Interviewer: The target is a ROK family protein from Hyphomicrobiales, possibly a single domain of it: MNARRLVAVAGEGNETASALLDRYARNVSVGIANLQQTMAPNFFILHGDVVGGGPVMTEAIDRHVRQLVPTRPGGEVEIVAGDAEDVAALRGAAGLVLSEALQFAV

The starting minibinder is: HPFPFIILFPNKEERDEYKRLKKLAKEGDEKAKKALGKLLARKKKEAAGFNIIMQKIMNIAMKNQ

The predicted pose of the binder on its target:
């Protein structure tokens, strides 16, 4: 089951899908929280299947990150999903490099 | 559900440039599209090492749950 479908089924009121969505978002948020605490980048772009979950998914991840990361001076954490424009731009850059177009992964 | 690939912009200047280029690219600016692609490709390469480790650890943990 991909993130797009998971969000859709959870939105229909399915409790198992809602629990899986929350668990996945929490697992992603643990990784983000660790990066934030070690590197303090304050800005995260997520790529991969997670993008299919749209705003529902990114909002769930943001909620969990806010619970895991203590309040600190220095700024807010911003979490966004890479979208179709980012993918298109990456594919264009790969096409400018010899032989990389066949190796490009989505 | 695999753990995502994460791109970081610790440098605020590069973060602001990403946002600027993305806006221009959506408006059809071809120079911005090329610059955005180059920026993302570089940041993806810079992030590859930690993403490989992160994905291995997190995907195992999530699969075992």
């Amino acid at each position: 089951m991909n993130a797009r479908r998971l969000v859709a089924v959870a939105g229909e009121g399915n409790e198992t899908a809602s629990a899986l969505l929350d668990r996945y978002a929490r697992n992603v948020s643990v990784g983000i929280a660790n990066l934030q605490q070690t590197m303090a980048p304050n800005f995260f772009i997520l790529h991969g299947d997670v993008v299919g979950g749209g705003p529902v998914m990114t909002e769930a991840i943001d909620r969990h990150v806010r619970q895991l990361v203590p309040t600190r001076p220095g700024g807010e954490v911003e979490i966004v999903a890479g979208d179709a424009e980012d993918v298109a731009a990456l594919r264009g850059a790969a096409g400018l490099v010899l032989s990389e177009a066949l190796q490009f992964a989505v | 559900h695999p753990f995502p690939f994460i791109i970081l912009f610790p440098n605020k200047e590069e973060r602001d440039e990403y946002k600027r280029l993305k806006k221009l690219a959506k408006e059809g600016d071809e120079k911005a599209k090329k610059a955005l692609g180059k920026l993302l490709a570089r940041k993806k390469k810079e992030a590859a090492g930690f993403n490989i480790i992160m994905q291995k650890i997190m995907n195992i943990a999530m699969k075992n749950q």

Designer: All structures and outcomes here are computed, and no experiment backs them.

Interviewer: The first edit is L40R. Binder Leu40, in the second helix, rests against target Asp86 and Leu90. What happens?

Designer: The design scores below the starting baseline. Arginine forms salt bridges with target Asp83 and Asp86 but leaves Leu90, and binder Ala25 and Lys26 lose target Glu85. The new charge pairs apparently cannot replace the lost packing.

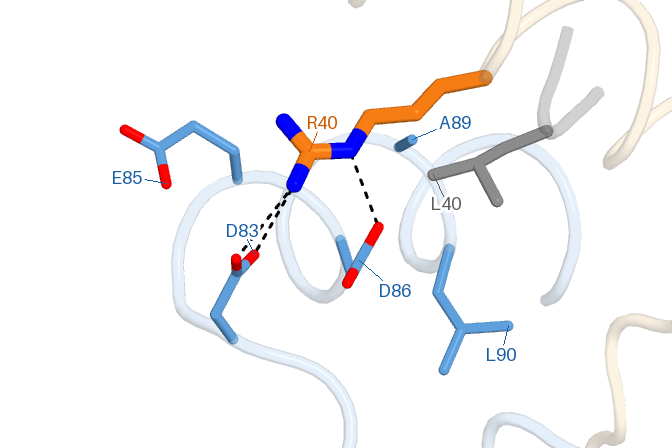
L40R beside target Asp83, Asp86 and Leu90, with the old side chain gray, the new one orange and target residues blue. Only one of the repeated predictions is pictured each time, with dashes for its possible hydrogen bonds; some don't hold up in repeat predictions, and the text doesn't count them.

Interviewer: What about K33L, in the same helix? Binder Lys33 only grazes target Glu85 and Ala89.

Designer: It underperforms in silico. Leucine reaches Ala89, but binder Phe3, Pro4 and Arg15 each give up some contact. Why such distant residues respond is unclear.

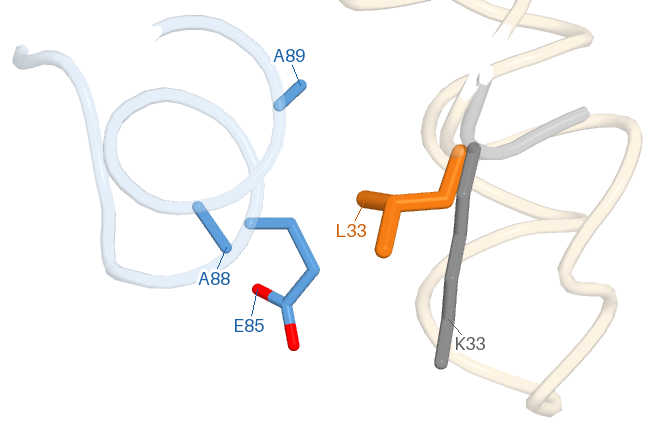
K33L with target Glu85, Ala88 and Ala89.

Interviewer: Q65E changes the binder's C-terminus, where Gln65 lies against target Arg23 and hydrogen-bonds to it through the backbone.

Designer: It scores level with the baseline and is not kept. Glutamate gains salt bridges to target Arg23 and Arg26 and a hydrogen bond to Asn27, while binder Met62 loses target Tyr24. Charge pairs at an exposed chain end may be worth little.

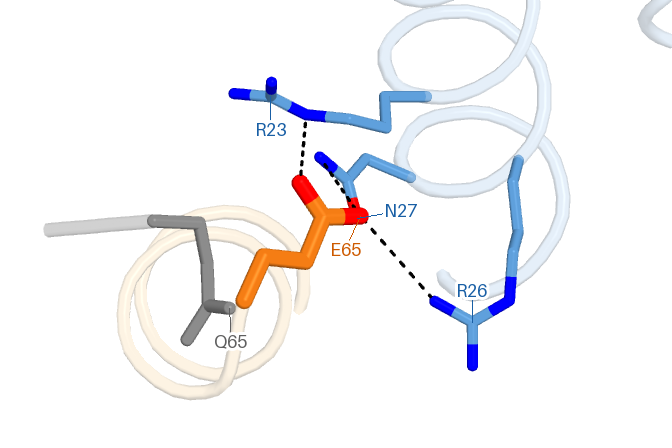
Q65E with target Arg23, Arg26 and Asn27.

Interviewer: And L36D? Binder Leu36, in the second helix, contacts target Ala89.

Designer: That is expected to be a weaker binder. Aspartate loses Ala89 and sits near target Asp86, whose hydrogen bond with binder Tyr18 disappears, as does binder Lys22's salt bridge to target Asp83. An extra negative charge probably unsettles this acidic patch.

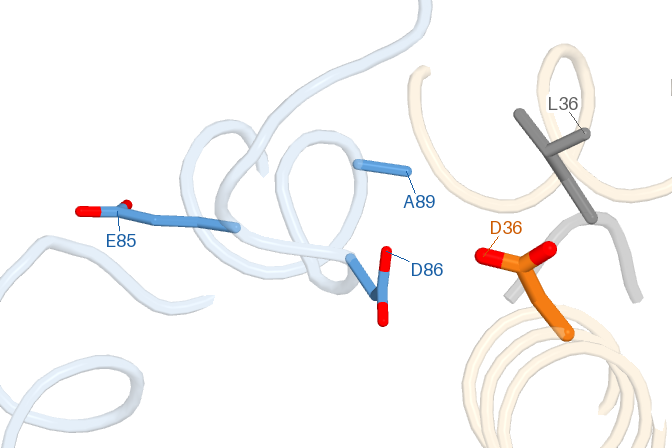
L36D with target Glu85, Asp86 and Ala89.

Interviewer: A41V enlarges binder Ala41, which just brushes target Leu90 and Ala93.

Designer: The score is about the same, so alanine stays. Valine settles against Ala93, suggesting there is room for it but little to gain.

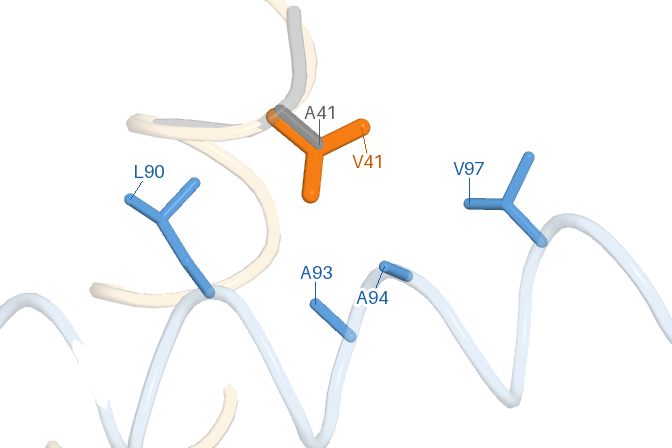
A41V with target Leu90, Ala93, Ala94 and Val97.

Interviewer: How does P4A fare? Binder Pro4, just before the strand, nestles against target Val28, Leu46 and Val50.

Designer: It is inferior by the score. Alanine keeps both valines but misses Leu46, and binder Phe3 trades its packing on target Val28 and Gly31 for contacts with Tyr24 and Asp49. Proline likely both fills this hollow and steadies the loop.

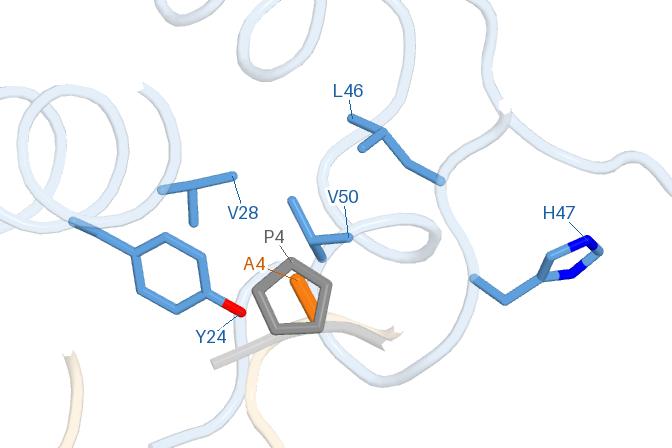
P4A with target Val28, Leu46 and Val50.

Interviewer: With M62F, the edit falls late in the binder's second helix, where Met62 touches target Tyr24 and Asn27.

Designer: In silico it neither outperforms nor underperforms the baseline, so methionine remains. The ring retains those contacts and adds target Arg23. This spot seems to accept either large nonpolar side chain.

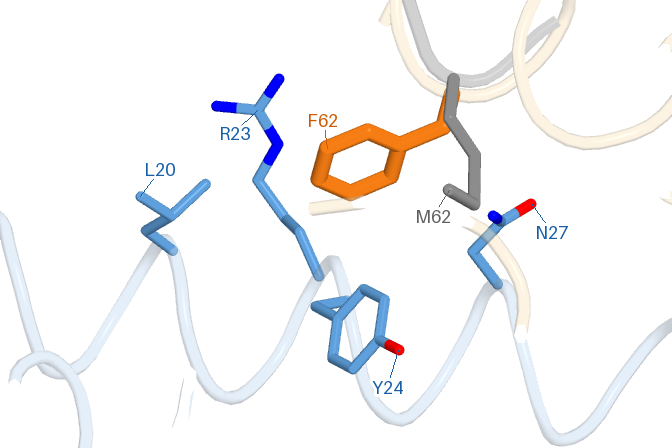
M62F with target Arg23, Tyr24 and Asn27.

Interviewer: Take F5T+A25H+M54L. Binder Phe5 pairs its backbone with target His47, Ala25 in the first helix touches target Glu85, and Met54 covers target Leu35.

Designer: Together they score below the baseline. Thr5 keeps the pairing and His25 keeps Glu85, but Leu54 hardly reaches Leu35. Thinner hydrophobic cover may be responsible, though no single edit can be blamed.

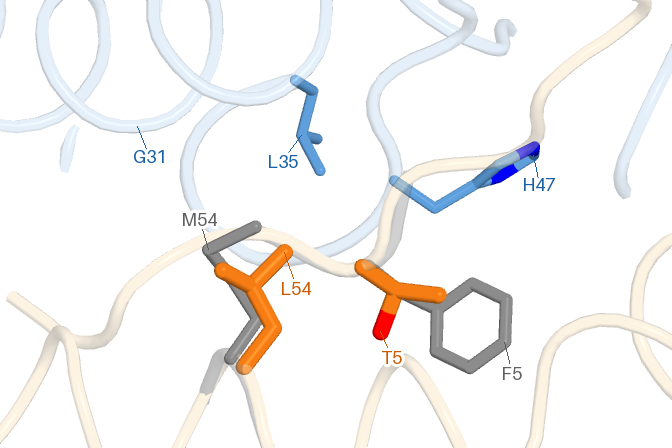
F5T and M54L with target Gly31, Leu35 and His47.

Interviewer: And K26L+K38G+L40R? Binder Lys26 leans on target Glu85, Lys38 skims target Ala93, and Leu40 contacts target Asp86 and Leu90.

Designer: This is expected to be a far weaker binder. No reliable bound arrangement emerges, so there are no contacts to interpret. L40R already hurts alone, and glycine may additionally destabilize the second helix.

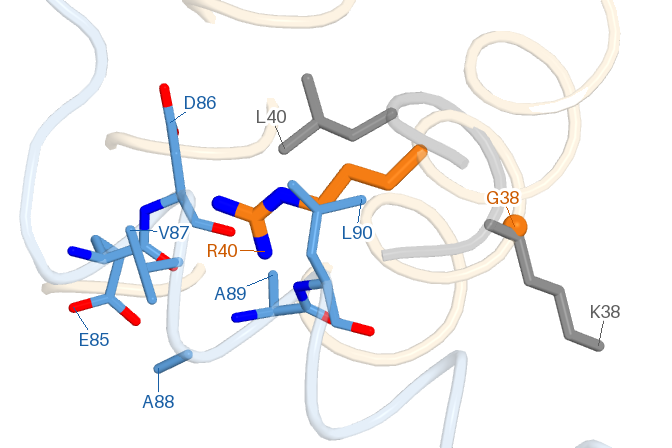
L40R and K38G laid onto the earlier pose, near target Glu85, Asp86 and Leu90.

Interviewer: K44A replaces binder Lys44, a second-helix residue with no consistent target contact.

Designer: The design outperforms the baseline in silico and replaces it. Ala44 meets target Leu98, and binder Phe5 gains target Ala101. Removing a long, charged side chain plausibly lets this nonpolar surface come closer.

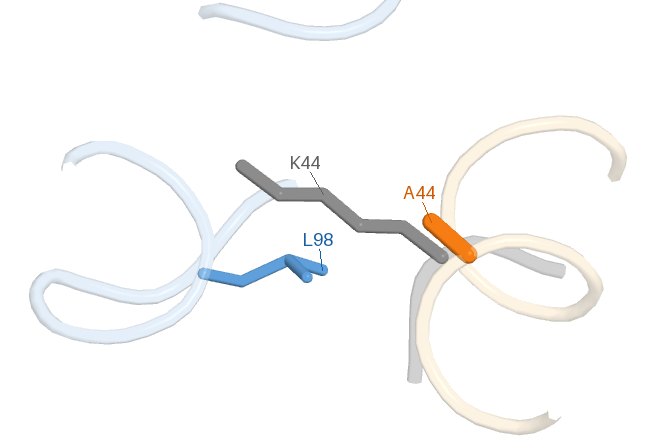
K44A with target Leu98.

Interviewer: On that baseline, what does F5I do? Binder Phe5 pairs with target His47 and now lies against target Leu98, Ala101 and Leu102.

Designer: It scores far below the baseline. Isoleucine preserves the pairing and touches His47, Ala101 and Leu102, but not Leu98. In this pose, the broad ring probably fills space that a smaller, branched side chain cannot.

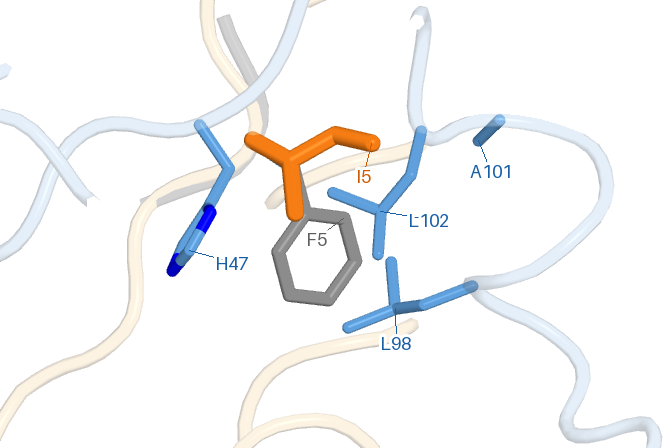
F5I with target His47, Leu98, Ala101 and Leu102.

Interviewer: Then G37A. Binder Gly37, within the second helix, makes only faint contact with target Ala89, Leu90 and Ala93.

Designer: It is superior by the score, and the baseline now carries K44A+G37A. The added methyl group sits on Ala89. Alanine also favors helices more than glycine does, so both packing and stability could contribute.

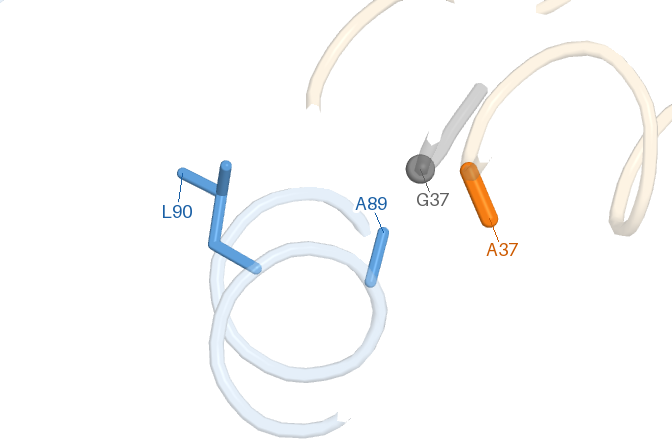
G37A with target Ala89 and Leu90.

Interviewer: What of F5L? Binder Phe5 still pairs with target His47 and covers Leu98, Ala101 and Leu102.

Designer: It underperforms badly in silico. Leucine holds on to His47 but loses that whole nonpolar patch, and binder Pro2 and Phe3 detach from target Gln103. With the strand aligned this way, hydrophobicity alone seems insufficient without the ring's reach.

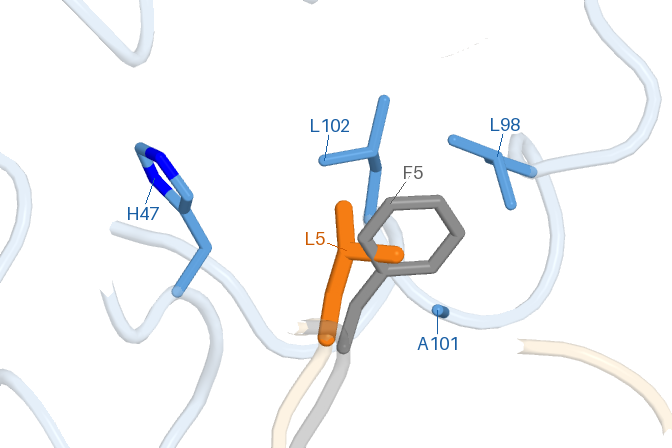
F5L with target His47, Leu98, Ala101 and Leu102.

Interviewer: L40A+K45I+F50V falls entirely in the binder's second helix. Leu40 contacts target Asp86 and Leu90, Lys45 grazes target Ala93 and Leu98, and Phe50 rests on target Leu35.

Designer: The combination is far inferior by the score. Neither Ala40 nor Ile45 holds a contact, although Val50 touches Leu35 and target Met39. Binder His1 also loses target Met1, Leu6 and Tyr24. Leaving Leu90 uncovered may matter, as with L40R, but the edits cannot be separated.

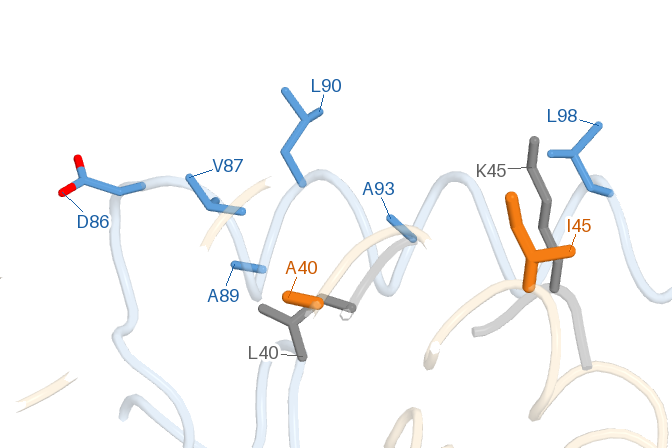
L40A and K45I with target Asp86, Leu90, Ala93 and Leu98.

Interviewer: Consider P4Y+F5L+E30K. Binder Pro4 touches target Val28 and Val50, Phe5 has its His47 pairing and the patch around target Leu98, and Glu30 has no regular partner.

Designer: It scores far below the baseline, with no dependable placement on the target. F5L is already costly alone, and its companions evidently fail to compensate. Tyrosine might crowd proline's hollow, but that is a guess.

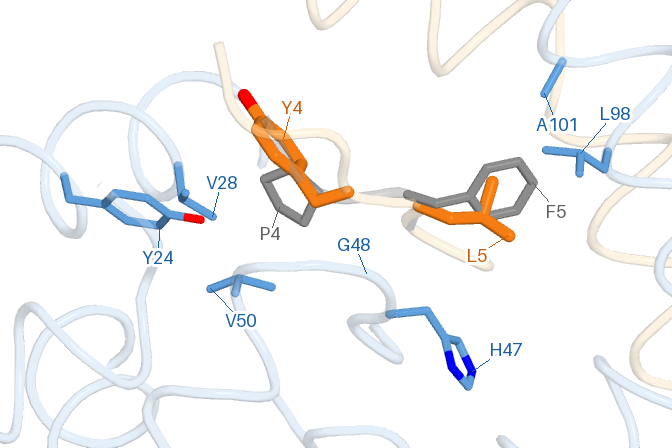
F5L and P4Y laid onto the earlier pose, near target Val28, His47, Val50 and Leu98.

Interviewer: And P4D+F5L+P10F? Binder Pro4 and Phe5 start from those same contacts, while Pro10, at the strand's far end, scarcely meets target Pro41.

Designer: This is expected to be a stronger binder and becomes the baseline. The pose shifts, with the strand apparently sliding by one residue. Asp4 makes backbone hydrogen bonds with target Asp49 and Val50, Leu5 takes over proline's place on Val28 and Val50, and binder Ile6 now pairs with His47. Phe10 pairs with target Phe43 and packs against it and Ile45.

Proline has no backbone amide hydrogen to donate, so replacing it at both ends may allow longer strand pairing. Leu5 now has a different job, which could explain why it is tolerated. The credit belongs to the combination.

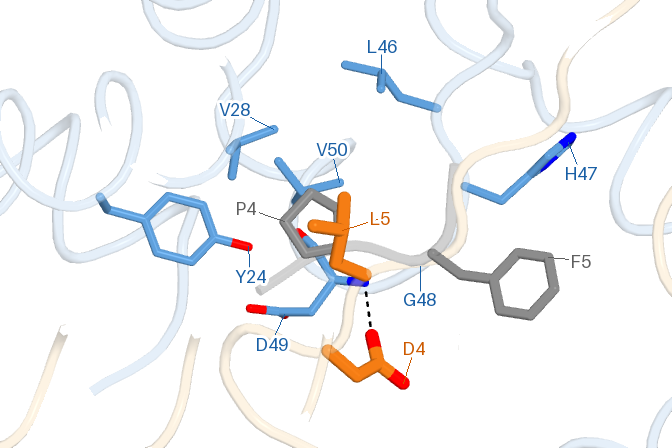
F5L and P4D with target Val28, His47, Asp49 and Val50, the old binder laid onto the new pose.

Interviewer: From there, how does D4I+F9M+K45Y do? Binder Asp4 pairs with target Asp49 and Val50, Phe9 sits among target Leu35, Met39, Pro41 and Phe44, and Lys45 has no lasting contact.

Designer: It is inferior by the score. Met9 keeps the same neighbors, Tyr45 reaches target Val97, and Ile4 gains target Ala105. However, the Val50 bond goes, along with binder Phe3's backbone bonds to target Tyr24 and Asp49. Looser anchoring there may outweigh the added packing, though no edit is isolated.

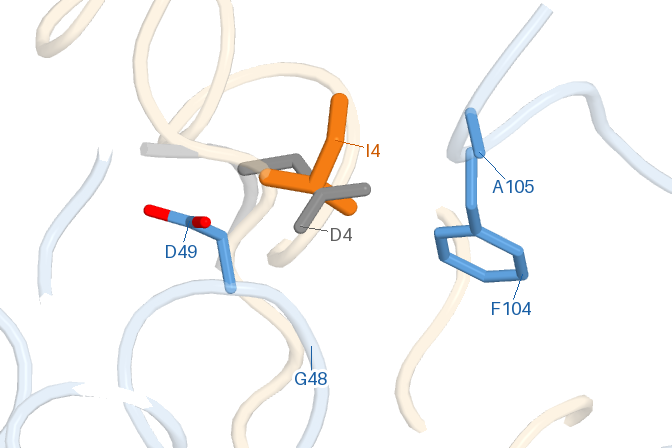
D4I with target Gly48, Asp49, Phe104 and Ala105.

Interviewer: L8V shortens a strand residue. Binder Leu8 pairs with target Ile45 and lies against His47.

Designer: The design scores below the baseline. The pairing survives, but the His47 contact goes, as does binder Lys22's salt bridge to target Glu85. Valine suits strands, yet is probably too short here.

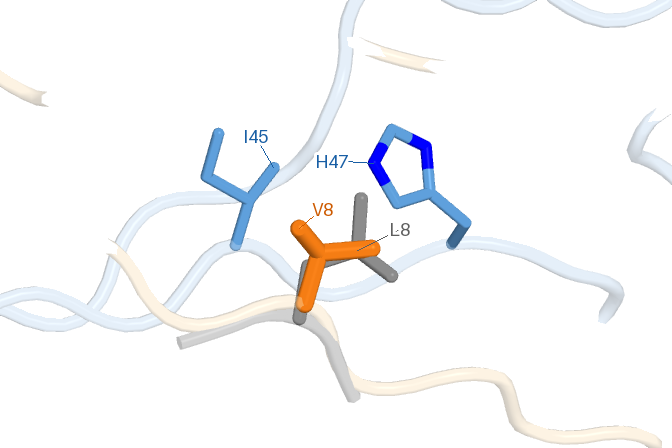
L8V with target Ile45 and His47.

Interviewer: And I6V? Binder Ile6 contacts target His47 through both backbone and side chain.

Designer: By the score it is on a par with the baseline, so isoleucine stays. Valine retains His47 and also touches target Leu98 and Leu102. Either branched side chain appears to fit.

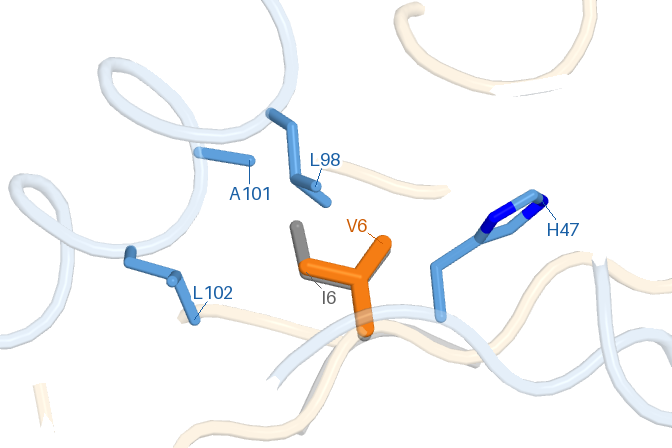
I6V with target His47, Leu98 and Leu102.

Interviewer: Which design is best overall?

Designer: The one carrying P4D+F5L+P10F+G37A+K44A. It scores far above the start and has a confidently predicted interface: HPFDLIILFFNKEERDEYKRLKKLAKEGDEKAKKALAKLLARKAKEAAGFNIIMQKIMNIAMKNQ

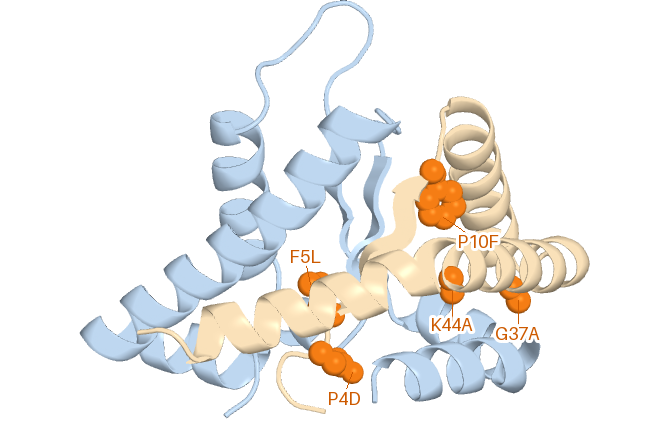
The final complex, with the target pale blue, the binder pale orange and side chains that differ from the start as orange spheres.

Interviewer: What does this target want from a binder?

Designer: The predictions favor an extended strand, with binder positions 4, 6, 8 and 10 pairing along the target from Val50 to Phe43. Nonpolar side chains line it: Leu5 on target Val28 and Val50, Ile7 on Ile32, Phe44 and Leu46, Phe9 near Leu35 and Met39, and Phe10 on Phe43 and Ile45. Position 8 prefers leucine's reach, while position 6 accepts isoleucine or valine. Binder Phe3 anchors the N-terminus around target Tyr24.

In the binder's helices, the predictions favor alanine at 37 and 44, leucine at 40 over target Leu90, and hydrophobic residues at 50, 58 and 62 along the target helix spanning Tyr24 to Leu35. Binder Tyr18, Lys22 and Lys26 supply polar partners for the acidic patch of target Asp83, Glu85 and Asp86.

They disfavor adding an acid beside that patch, trading Leu40's packing for salt bridges, and shortening side chains that bridge to the target. Strand preferences depend on alignment: position 5 needs its ring in the original pose, but takes leucine once the strand shifts.